Nanobody mutations at a helical surface of FliT

The target was FliT, a flagellar biosynthesis protein from the bacterium Thauera. The site lay across its helices, where a hydrophobic patch is bordered by acidic side chains and an arginine.

Target sequence: MRDLQTVVLAGYETLLRHCAQMLEAARADDWGRLLAYESAYIDTVERLGRMEAGLALDATGRERKAGLLERILEHDFEIRERLLARREELGRLISVAERGHLAGRAYRSQQPLALPDERAEPLPGMP

Starting nanobody: DVQLVESGGGLVQPGGSLRLSCAASGFTDSIIAMGWFRQAPGKEREFIGAISIIGGRTYYAVSEKGRFTISRDNSKNTLYLQMNSLRPEDTAVYYCAAKDTPLAGMFLSNRYNYWGQGTLVTVSS

All structures and changes in binding described here were computed by a model, not measured.

At the start, the nanobody's CDR2 loop faced the target's Glu70 and Glu74, while CDR3 reached across Tyr41, Val45, Leu73, Asp76 and Arg80. Each variant was made from the running best, initially this starting design, and compared with it. All mutations were in the nanobody.

1. The combination of S52T, Y59F and G105D was predicted to bind worse. Originally, Ser52 hydrogen-bonded to the target's Glu70, Tyr59 rested against its Glu74 and Phe77, and the Gly105 backbone bonded to its Asp76. The variant could not be placed reliably. A new carboxylate near Asp76 might be repelled, but no single mutation could be blamed.

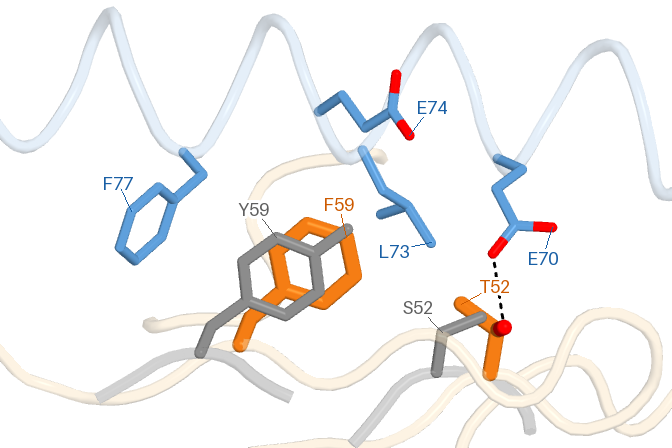
Y59F and S52T near target Glu70, Glu74 and Phe77, with old side chains gray, new ones orange and target residues blue. These views use one predicted model apiece and draw its polar contacts as dashes; the text follows the consensus of the predictions, so the two can differ.

2. With Y59H alone, predicted affinity was lower, and the model gave no dependable pose. Histidine is smaller and more polar than tyrosine, so it may have covered the target's Glu74 and Phe77 less well.

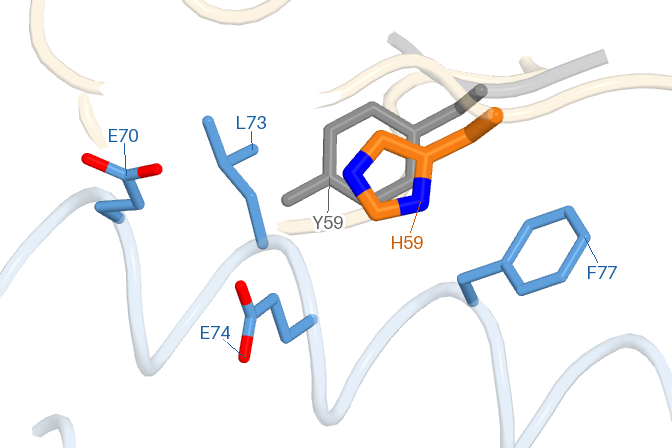
Y59H beside target Glu74 and Phe77.

3. R57G had a negative predicted effect. Arg57 had lain along the target's Glu74 and formed a salt bridge with it. Glycine offers neither charge nor side-chain surface, a likely explanation, although the new arrangement was uncertain.

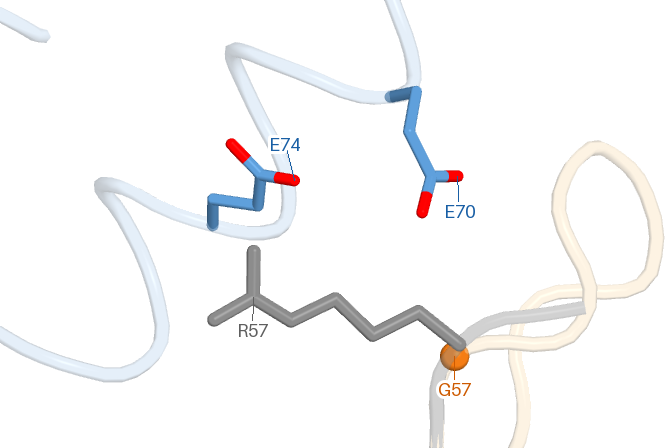
R57G with target Glu70 and Glu74.

4. A variant carrying G55L, Y59F and G105D was less likely to bind, by the model. Gly55 had only grazed the target's Glu70. Both glycines gained side chains that might crowd the interface, and position 59 lost its hydroxyl, but without a trustworthy pose the cause stayed open.

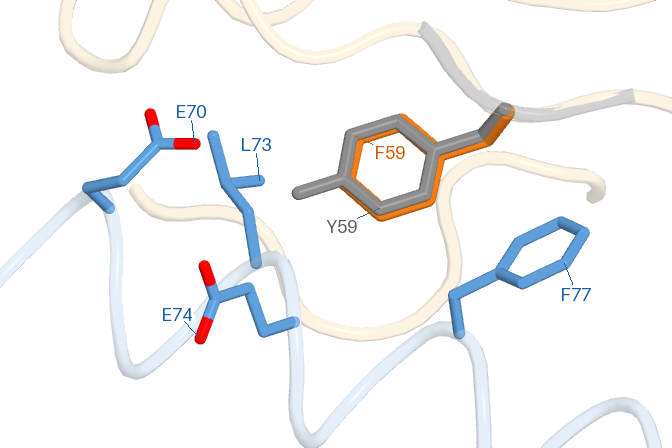
Y59F near target Glu74 and Phe77, with the variant laid onto the earlier design's pose.

5. R57K left predicted affinity about the same and was not kept. The nanobody shifted, yet lysine preserved both the packing and the salt bridge with the target's Glu74. This suggested that either long, positively charged side chain could serve here.

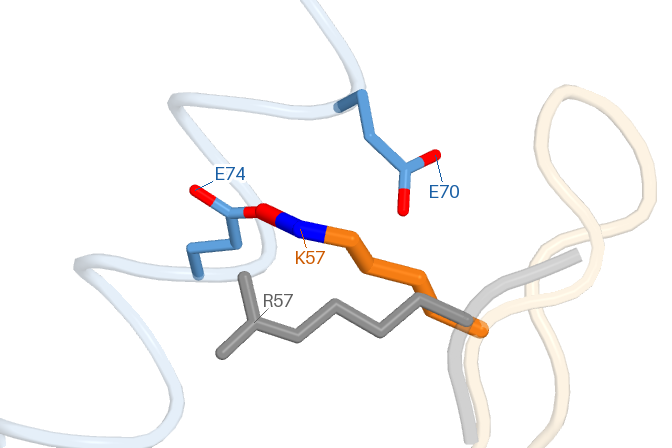
R57K with target Glu70 and Glu74.

6. Y59Q was predicted to bind worse. No convincing complex emerged, but glutamine lacks the broad ring that tyrosine had set against the target's Glu74 and Phe77, and that lost surface may have mattered.

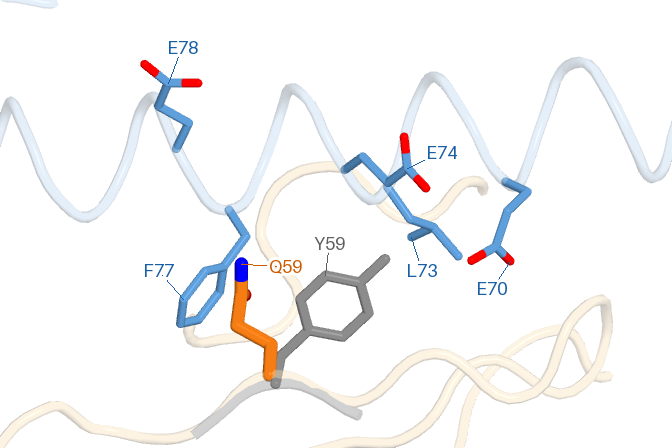
Y59Q superimposed on the earlier design's pose, near target Glu74, Phe77 and Glu78.

7. For G105N, the predicted effect was negative. Gly105 had brought its backbone within hydrogen-bonding reach of the target's Asp76. The variant's placement was unclear, but even an uncharged side chain might obstruct that approach or alter the loop's shape.

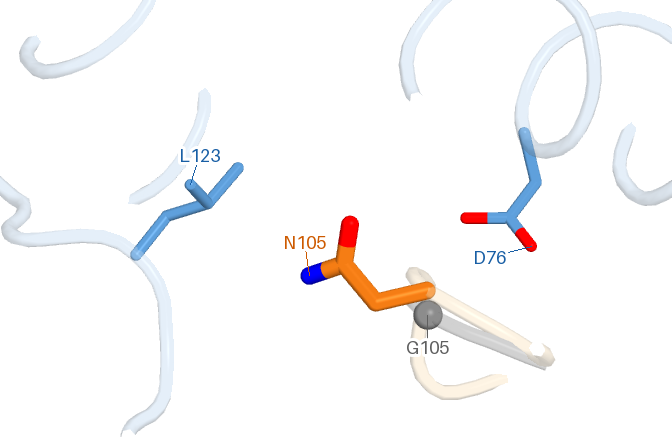
G105N with target Asp76 and Leu123.

8. Together, L103Y, A104Y and L108V made little difference to predicted affinity and were set aside. In a shifted pose, Tyr103 still met the target's Val45. Tyr104 retained alanine's contact with the target's Tyr41, reached its Met22 and Asp76, and hydrogen-bonded to its Glu38. Position 108 lost the target's Pro122 and found no steady partner. Gains and losses may have cancelled.

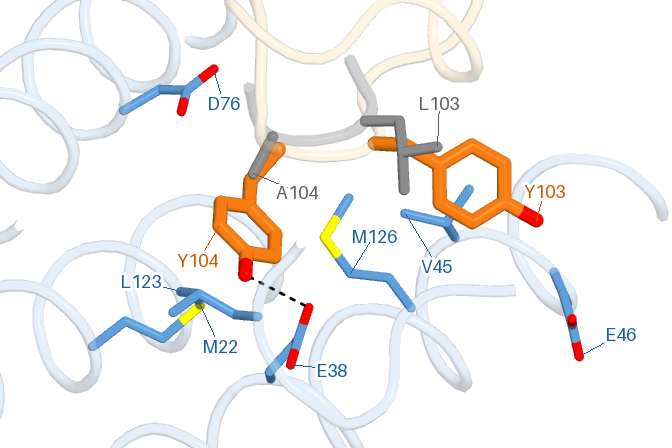
A104Y and L103Y among target Met22, Glu38, Val45 and Asp76.

9. Predicted affinity was lower with S52N, I54L and Y59W. The original residues had met the target from Ala66 to Phe77, including through serine's hydrogen bond to Glu70. Larger side chains at 52 and 59 might have fitted poorly, though there was no reliable structure to check.

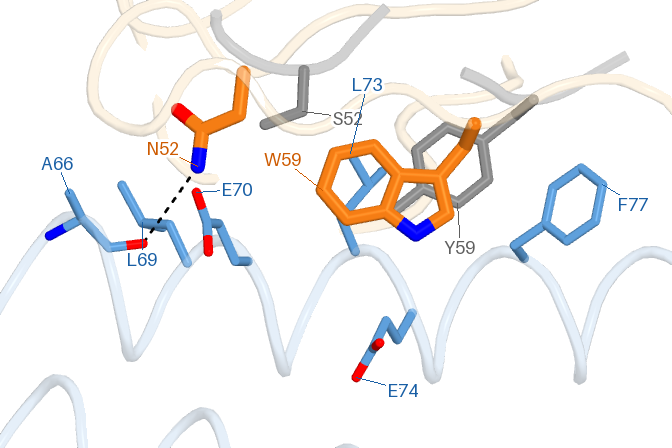
Y59W and S52N near target Glu70, Leu73, Glu74 and Phe77.

10. On its own, I54L was predicted to bind about as well as the running best and was not retained. Leucine stayed against the target's Ala66 but left Leu69, which the nanobody's Ile32 now covered, perhaps in compensation. This pointed toward the other mutations as the problem in variant 9.

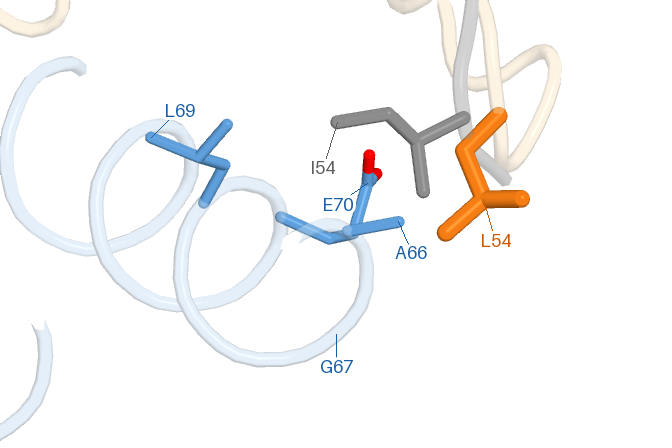
I54L beside target Ala66, Leu69 and Glu70.

11. I32L made binding less likely, by the model. Ile32, in CDR1, had only brushed the target's Leu69 and Leu73, and the variant's pose was uncertain. These faint contacts did not explain the result.

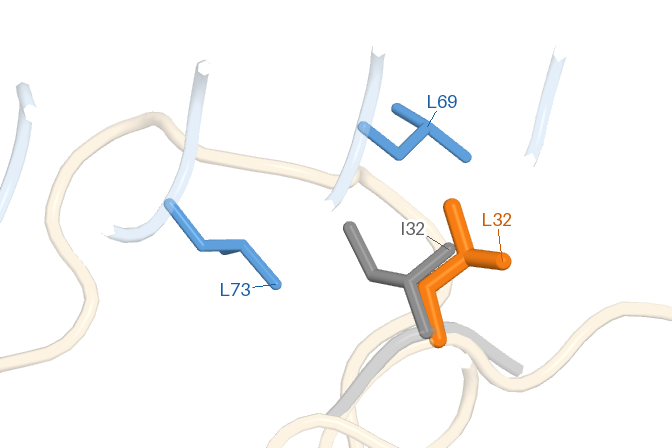
I32L near target Leu69 and Leu73, overlaid on the earlier design's pose.

12. The predicted effect of L108V alone was roughly neutral, so the starting design remained the running best. As the pose moved, position 108 traded the target's Pro122 for Glu118, and the nanobody's Phe107 gained contact with target Asp76. The Pro122 contact therefore seemed dispensable.

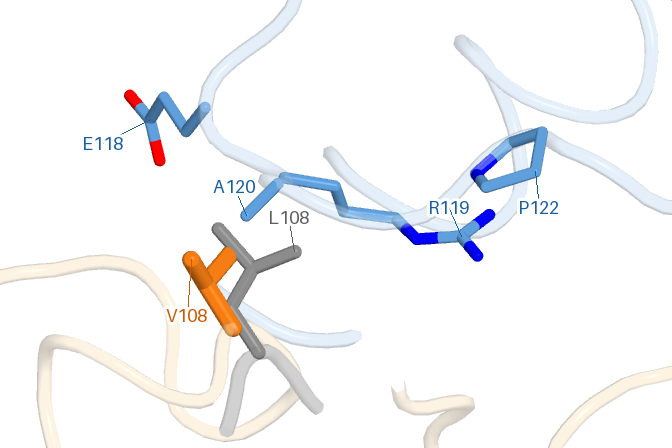
L108V with target Glu118 and Pro122.

13. F107W was predicted to bind far better and became the running best. Phe107, in CDR3, had leaned on the target's Arg80, whereas tryptophan lay against both Arg80 and Asp76. The nanobody's Ile32 also settled onto the target's Leu69 and Leu73. The larger indole ring probably covered this stretch of helix more fully, and its electron-rich face generally suits a neighboring arginine.

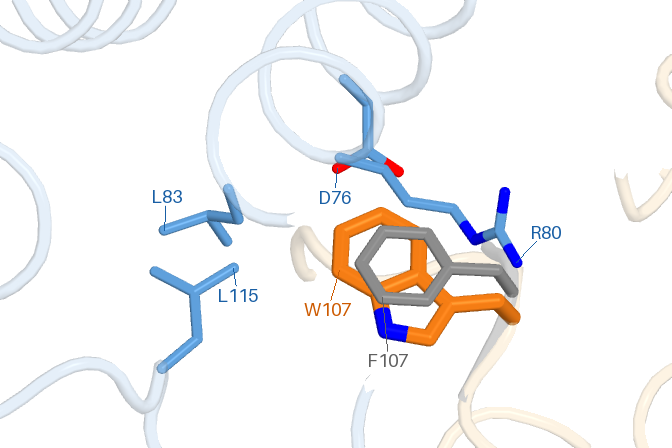
F107W among target Asp76, Arg80 and Leu83.

14. Adding R57N, N110H and R111Y made predicted affinity far lower. Asn57 hydrogen-bonded to the target's Glu70 but gave up the Glu74 salt bridge. Position 110 had no stable contact before or after, and Tyr111 only skimmed the target's Glu38 and Ile42. The pose shifted, and the nanobody's Met106 lost contact with target Phe77. Removing the charge at 57 was a plausible cause, consistent with R57G, but was not isolated here.

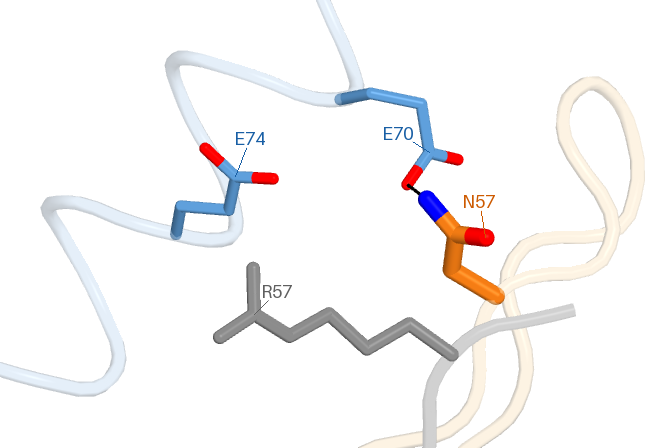
R57N with target Glu70 and Glu74.

15. With P102L, predicted affinity was higher, and the mutation joined F107W in the running best. Leucine kept proline's backbone hydrogen bond to the target's Tyr41 and its contact with Val45, while exchanging Leu15 for Tyr12. A more flexible hydrophobic residue may have suited this patch. However, the nanobody's Ile32 and Leu103 lost their packing, so the contacts did not fully explain the gain.

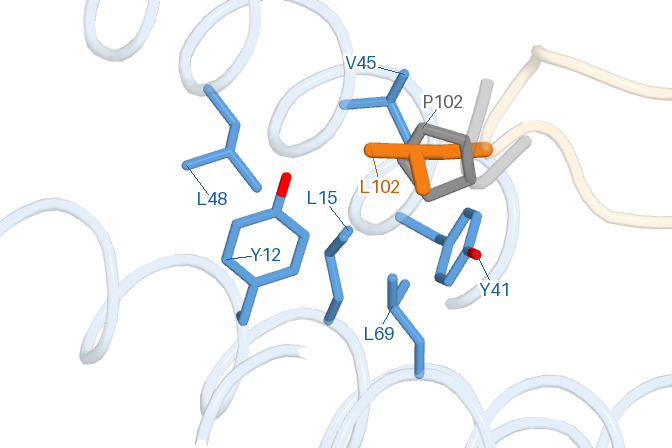
P102L among target Tyr12, Leu15, Tyr41 and Val45.

16. The variant with S52R, R57K and R111K was predicted to bind far worse and could not be positioned with confidence. Arg111 had made no lasting target contact, and R57K had been neutral earlier. Suspicion therefore fell, without proof, on the bulky arginine replacing Ser52, which had hydrogen-bonded to the target's Glu70.

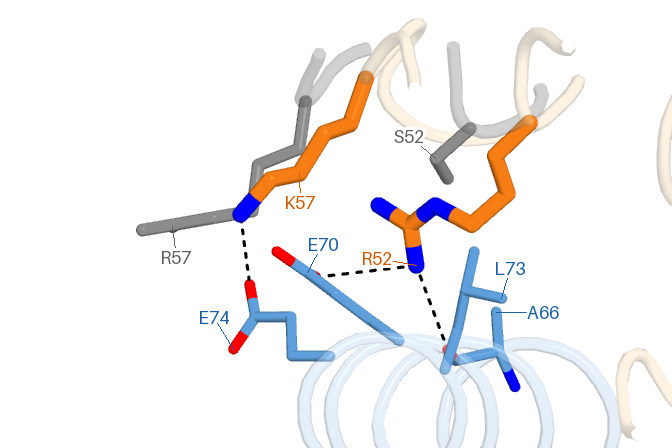
S52R and R57K near target Glu70, Leu73 and Glu74.

17. I54A, L102V and A104L had a positive predicted effect, and all were kept. In a shifted pose, Ala54 left the target's Ala66 and Leu69 to sit against Glu70, bonding to it through the backbone, while the nanobody's Tyr59 lost a hydrogen bond to that glutamate. Val102 nestled against the target's Leu15, Val45 and Leu69, giving up Tyr12 but retaining the Tyr41 backbone bond. Where Ala104 had made only glancing contact, Leu104 pressed against the target's Cys19, Met22, Tyr41 and Asp76. The nanobody's Leu103 also regained Val45. Fuller hydrophobic packing may have helped, but the credit belonged to the set.

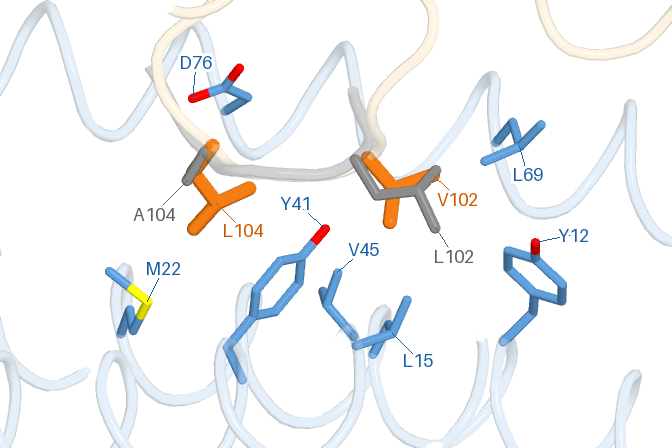
L102V and A104L among target Leu15, Met22, Tyr41, Val45 and Leu69.

The best design overall carried I54A, P102V, A104L and F107W relative to the start. It was predicted to bind far better than that design, with a confidently modelled interface.

Final nanobody: DVQLVESGGGLVQPGGSLRLSCAASGFTDSIIAMGWFRQAPGKEREFIGAISIAGGRTYYAVSEKGRFTISRDNSKNTLYLQMNSLRPEDTAVYYCAAKDTVLLGMWLSNRYNYWGQGTLVTVSS

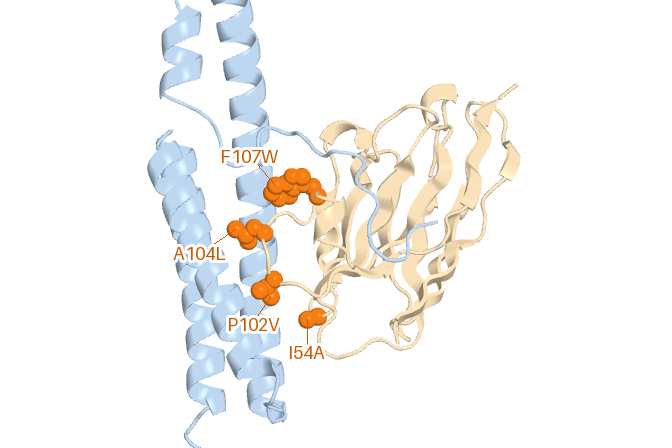
The final complex, with FliT pale blue, the nanobody pale orange and side chains that differ from the start as orange spheres.

For this target, the predictions favored a hydrophobic CDR3. The clearest preference was tryptophan at 107, against the target's Asp76 and Arg80. Aliphatic side chains at 102 to 104 suited the patch around the target's Leu15, Met22, Tyr41 and Val45, although Val102 and Leu104 were tested only together with Ala54. The nanobody's Gly105 and Met106 supplied backbone hydrogen bonds to Asp76, with the methionine covering the target's Leu73 and Phe77.

In CDR2, the favored arrangement placed small residues at 52, 54 and 55 around the target's Glu70, arginine or lysine at 57 opposite its Glu74, and tyrosine at 59 against its Phe77. The predictions argued against removing the charge at 57, replacing Tyr59 with histidine or glutamine, swapping Ile32 for leucine, or putting asparagine at 105. Aspartate at 105 and larger residues at 52 also looked unfavorable, though that evidence came only from combined mutations.